Researcher: The target is 30S ribosomal protein S20 from an Acidobacteriota bacterium, and the binder is a nanobody, numbered sequentially rather than by an antibody scheme.

Target: MSTKATRRIKELYYDTTKSSIEKDLREAIELFKTLQDEPDRESVAIYMDGLSQMRSEWRIEKARVREKAGRASLKEQPARPQKRKRRLRNK

Starting design: QVQLQESGGGLVQAGGSLRLSCTTSGLTSLIIAVSWFRQAPGEEREFVGAIYKVEGFTDYADSVKGRFTISRDNAKNTFYLQMNSLKTEDTAVYYCAAKARLSPGSLEYVYYWGQGTQVTVSS

How does the design sit?

Modeller: All structures and mutation effects here come from computation, not measurement. The nanobody lies against a largely helical surface. In CDR1, Ile32 touches the target's Ala45, Ile46 and Asp49. In CDR2, Tyr52 and Phe57 meet the target's Phe32, while Lys53, Glu55 and Asp59 form salt bridges to its Asp49, Arg55 and Arg41, respectively. CDR3 covers the target's Glu42 and Ile46, and framework Phe47 rests against its Glu38.

Researcher: Would Arg101Tyr, in CDR3, disrupt binding?

Modeller: Yes, predicted binding is severely disrupted. Arg101 lies against the target's Ile46, hydrogen-bonds to its backbone and pairs with Asp49. The tyrosine variant cannot be placed reliably. Arginine's long, positively charged side chain probably suits this mix of greasy and acidic surface in a way a neutral ring cannot.

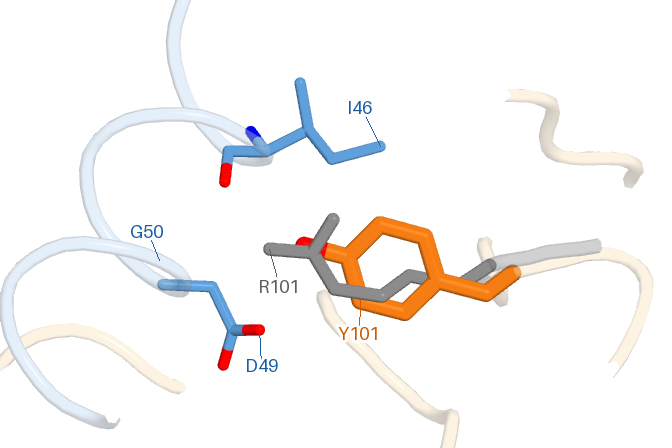
Arg101Tyr near the target's Ile46, Asp49 and Gly50, with the old side chain gray, the new one orange and target residues blue. Only one of the repeated predictions is pictured each time, with dashes for its possible hydrogen bonds; some don't hold up in repeat predictions, and the text doesn't count them.

Researcher: Characterise the effect of Ser103Gly, in the same loop.

Modeller: Neutral: predicted binding is essentially unaltered. Neither serine nor glycine makes lasting contact with the target, so removing the side chain seems to cost little. The starting design stays.

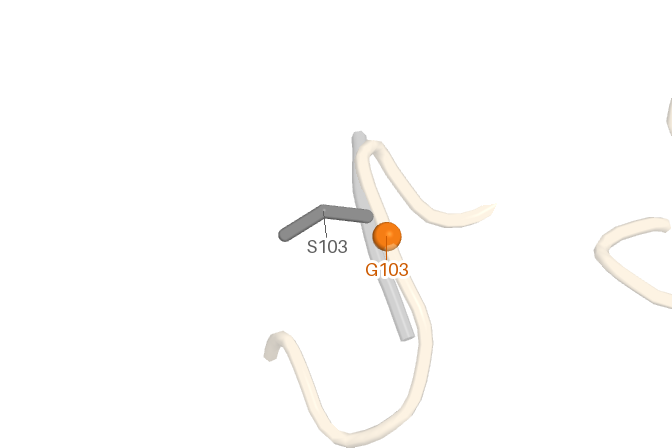
Ser103Gly, with no target residue near enough to draw.

Researcher: Might Leu107Phe, further along CDR3, make this a weaker binder?

Modeller: Yes, it is predicted to be weaker. Both side chains nestle against the target's Tyr13, Ile46 and Tyr47, but with phenylalanine the binder's Tyr109 loses touch with Ile46. The patch is hydrophobic, yet a larger ring may crowd the loop.

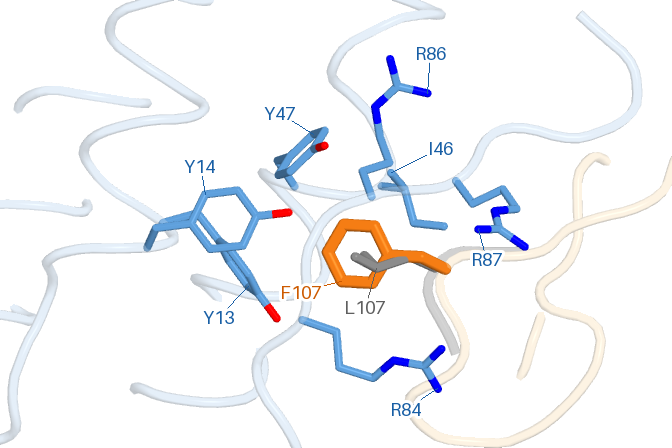
Leu107Phe with the target's Tyr13, Tyr14, Ile46 and Tyr47.

Researcher: Does binding survive Ile32Thr, in CDR1, intact?

Modeller: No, it weakens sharply in the prediction. Threonine keeps isoleucine's contacts with the target's Ile46 and Asp49 but loses Ala45, and the nanobody shifts. It branches like isoleucine but is shorter and polar, so it probably fits this spot poorly.

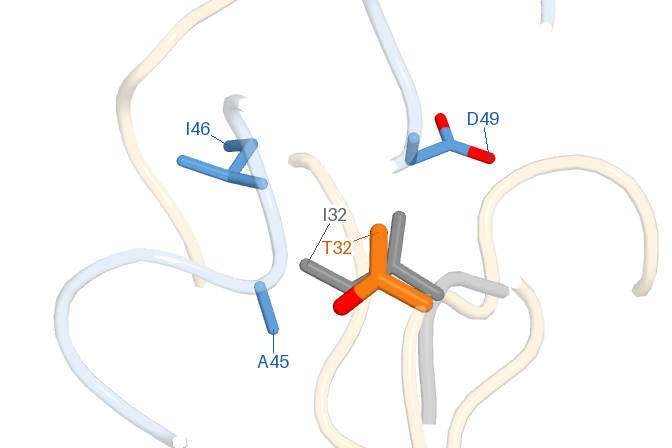
Ile32Thr with the target's Ala45, Ile46 and Asp49.

Researcher: Will Lys53Tyr, in CDR2, let the binder engage more strongly?

Modeller: No, less strongly, as modelled. Lysine's salt bridge to the target's Asp49 goes, and tyrosine finds no stable partner. The binder's Tyr52 gains a hydrogen bond to the target's Glu42, while Lys99 stops pressing against that residue. The lost charge may contribute, but so may this rearrangement.

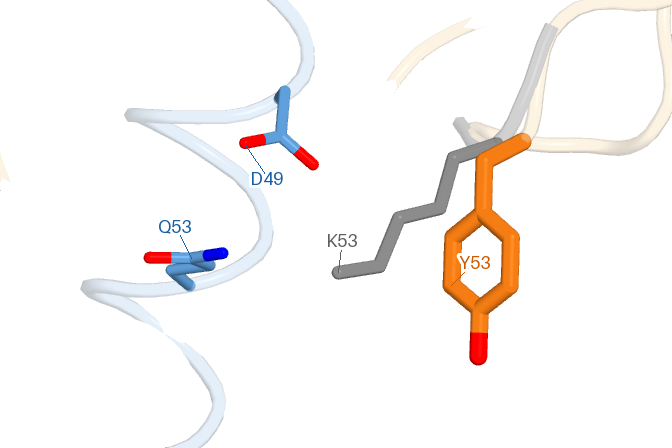
Lys53Tyr with the target's Asp49 and Gln53.

Researcher: Is Tyr52Asp, next door, predicted to strengthen or weaken binding?

Modeller: To weaken it greatly. Tyrosine spans the target's Phe32, Arg41 and Ala45, and with aspartate no dependable binding arrangement emerges. A short, charged side chain presumably cannot replace the broad ring, even with an arginine nearby.

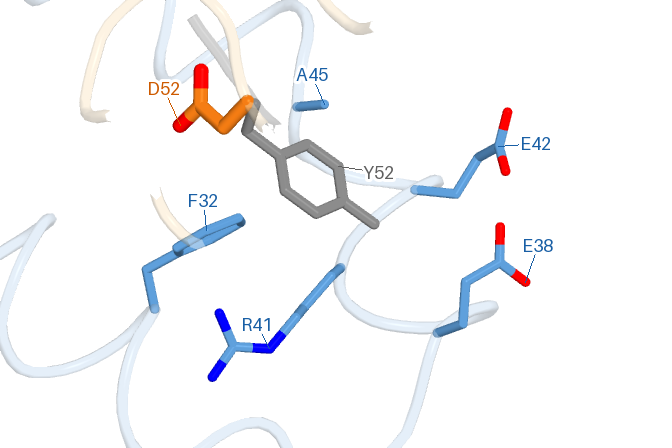
Tyr52Asp with the target's Phe32, Arg41, Glu42 and Ala45.

Researcher: Would Ile32Ala disrupt binding?

Modeller: Yes, predicted binding suffers, though less than with threonine. Alanine also keeps the target's Ile46 and Asp49 and loses Ala45. The binder's Leu107 picks up the target's Tyr14, without making up the loss. A methyl group is probably too small to fill isoleucine's space.

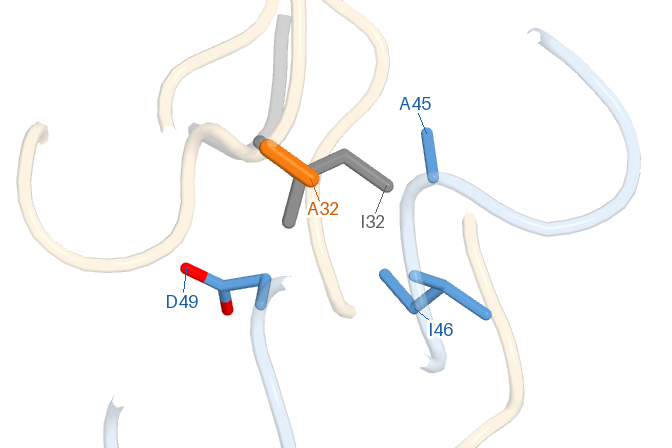
Ile32Ala with the target's Ala45, Ile46 and Asp49.

Researcher: What is the effect of Phe57Asn, in CDR2?

Modeller: Very unfavourable for predicted binding. Phenylalanine leans on the target's Phe32 and Lys33, whereas the asparagine variant has no trustworthy placement. A small polar amide is likely a poor cover for that nonpolar surface. The starting design is still the best design so far.

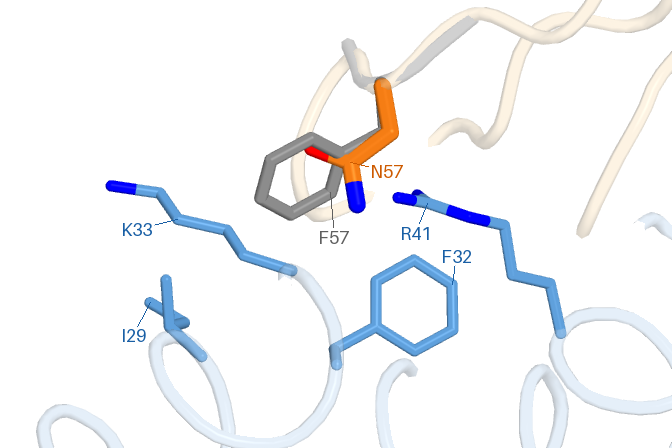
Phe57Asn with the target's Ile29, Phe32, Lys33 and Arg41.

Researcher: Does Tyr111Thr, in CDR3, make it a weaker binder?

Modeller: Not weaker; it is predicted to be stronger. Tyrosine hydrogen-bonds to the target's Glu42, and threonine has no consistent contact at all. That bond appears dispensable, though the contacts do not explain the gain. This becomes the best design so far, and Thr111 carries forward.

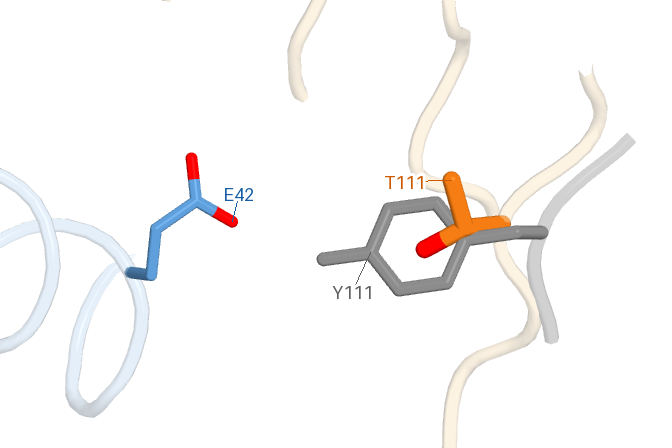
Tyr111Thr with the target's Glu42.

Researcher: Does binding survive Tyr52Leu on that background?

Modeller: No, predicted binding falls steeply. Tyrosine covers the target's Phe32, Arg41 and Ala45, but with leucine the complex is too uncertain to read. Since both aspartate and leucine fare badly, hydrophobicity alone seems insufficient. The ring's shape, its hydroxyl or both may matter.

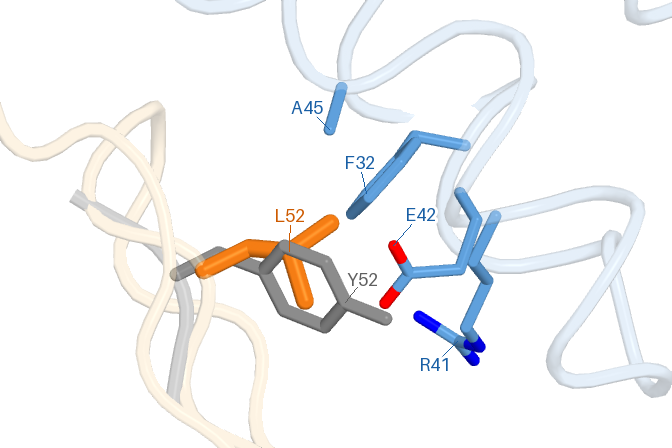
Tyr52Leu with the target's Phe32, Arg41, Glu42 and Ala45.

Researcher: Will Phe57Leu let the binder engage more strongly?

Modeller: Yes, more strongly in the prediction. Leucine keeps the target's Phe32 and trades Lys33 for Ile29, and the binder's Val54 now reaches the target's Ser52. Taken with the asparagine result, this suggests the position needs hydrophobic bulk but no ring. The salt bridge from the binder's Lys53 to Asp49 disappears, so it seems not to be essential. Leu57 joins Thr111 in the best design so far.

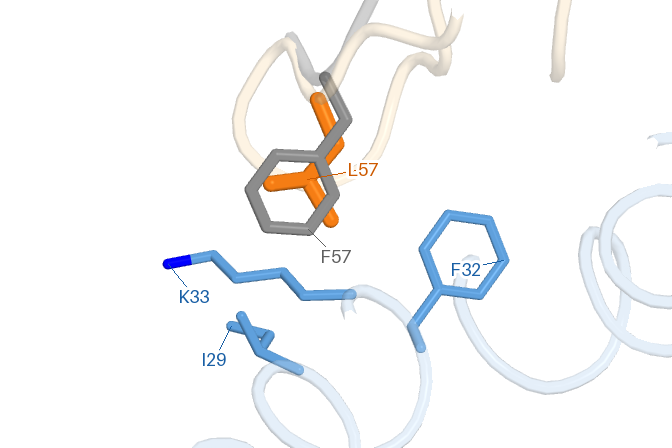
Phe57Leu with the target's Ile29, Phe32 and Lys33.

Researcher: Is Lys99Gln, in CDR3, predicted to strengthen or weaken binding?

Modeller: To strengthen it. Glutamine keeps lysine's hydrogen bond to the backbone of the target's Glu42 but gives up the salt bridge and close packing. The binder's Tyr109 now lies against Glu42 and hydrogen-bonds to it. The shorter, neutral side chain may make room for that tyrosine, a trade that appears worth the ion pair. Gln99 is kept in the best design so far, alongside Leu57 and Thr111.

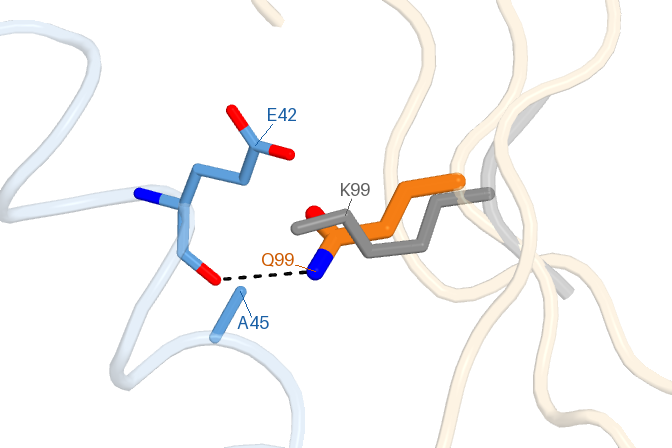
Lys99Gln with the target's Glu42 and Ala45.

Researcher: Would Ile32Pro disrupt binding?

Modeller: Yes, badly, according to the prediction. Proline touches the target's Ile46 and Asp49 but misses Ala45, and the nanobody moves. The binder's Tyr109 lets go of Glu42, and its Tyr52 loses a hydrogen bond to Arg41 present in the best design so far. Proline's short reach and constrained backbone may unsettle the neighbouring loops.

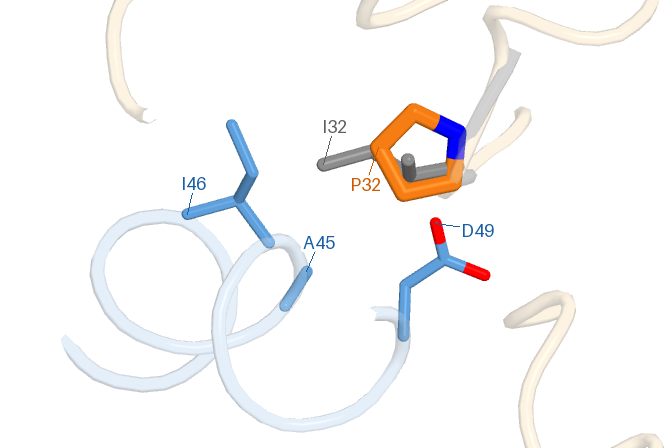
Ile32Pro with the target's Ala45, Ile46 and Asp49.

Researcher: Characterise the effect of Asp59Glu, in CDR2.

Modeller: Neutral: predicted binding is about the same. Glutamate still rests against the target's Arg41 but lacks aspartate's salt bridge, and the binder's Tyr109 loses Ile46. The longer acid seems tolerated, though the contacts do not show why these losses cost so little. Asp59 stays.

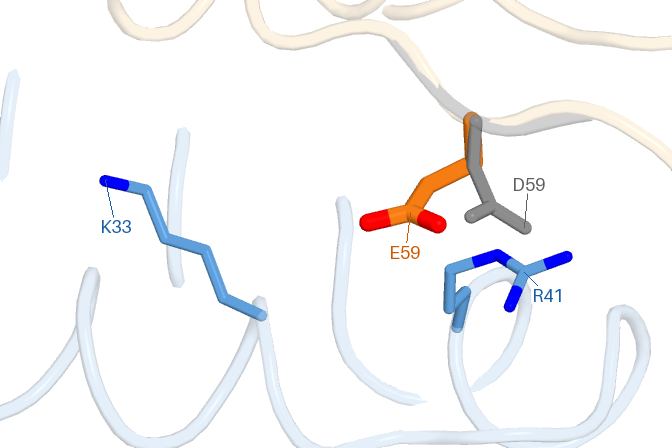
Asp59Glu with the target's Lys33 and Arg41.

Researcher: And might Ile32Leu make it a weaker binder?

Modeller: Yes, a weaker one, as modelled. Leucine retains the target's Ile46 and Asp49, but Ala45 is lost again and the binder shifts. Its Lys53 regains the salt bridge to Asp49 and its Val54 touches that residue, without rescuing the design. Leucine matches isoleucine in size and greasiness, so the branching pattern probably matters too.

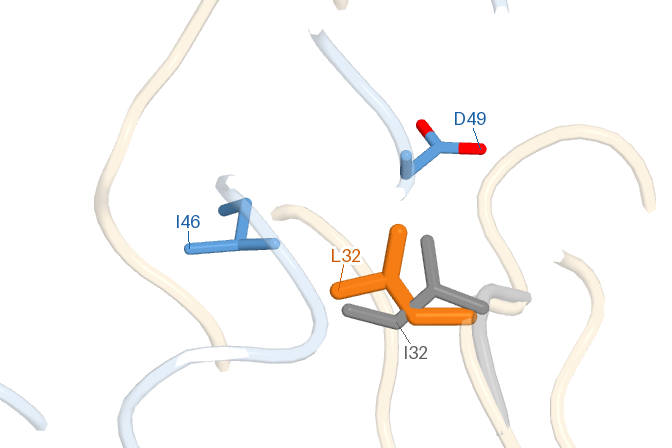
Ile32Leu with the target's Ile46 and Asp49.

Researcher: Does binding survive Tyr109His, in CDR3, intact?

Modeller: No, it is predicted to weaken drastically. Tyrosine lies across the target's Glu42 and Ile46 and hydrogen-bonds to Glu42. With histidine, no convincing complex appears. The smaller, more polar ring probably cannot both cover the isoleucine and reach the acid.

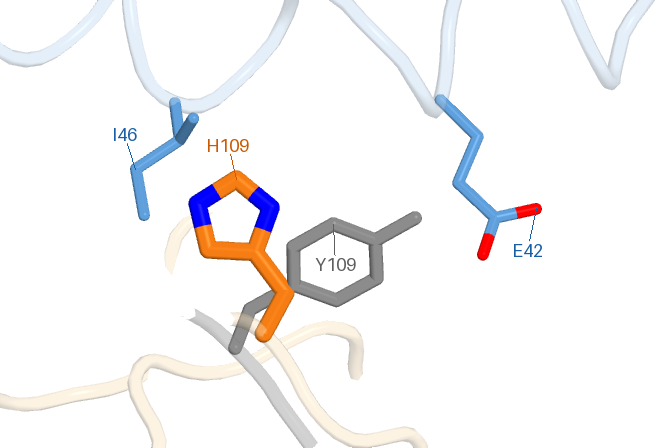
Tyr109His with the target's Glu42 and Ile46.

Researcher: Which design is best overall?

Modeller: The one carrying Phe57Leu/Lys99Gln/Tyr111Thr. Its predicted binding is far better than the starting design's, and its interface is modelled with confidence.

Final design: QVQLQESGGGLVQAGGSLRLSCTTSGLTSLIIAVSWFRQAPGEEREFVGAIYKVEGLTDYADSVKGRFTISRDNAKNTFYLQMNSLKTEDTAVYYCAAQARLSPGSLEYVTYWGQGTQVTVSS

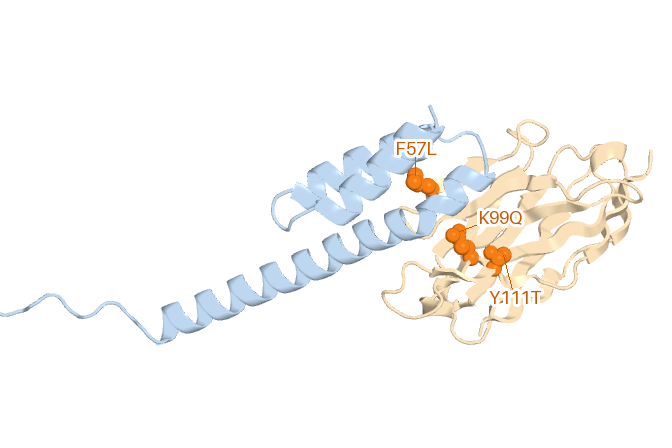
The whole final complex, with the target pale blue, the binder pale orange and the side chains changed by Phe57Leu/Lys99Gln/Tyr111Thr as orange spheres.

Researcher: So what does this target want from a binder?

Modeller: The predictions favour closely fitted side chains along its helical face. The binder's Ile32 is the only residue tried at that position that reaches the target's Ala45 as well as Ile46 and Asp49. Tyr52 supplies a broad ring over the target's Phe32, Arg41 and Ala45. Arg101 brings reach and positive charge to Ile46 and Asp49, and Tyr109 links Glu42 with Ile46. Leucine is preferred to phenylalanine both at binder position 57, against the target's Ile29 and Phe32, and at 107, against its Tyr13, Ile46 and Tyr47.

Near the target's Glu42, the predictions favour neutral glutamine over lysine at binder position 99, and threonine over tyrosine at 111. Position 59 accepts either acid, and 103 tolerates glycine. They argue against reshaping Ile32, shrinking Tyr52 or Tyr109, putting a small polar residue at 57, or replacing Lys53 or Arg101 with tyrosine. Avoid keeping a salt bridge for its own sake, too: on this surface, predicted binding can improve when one gives way to a better fit nearby.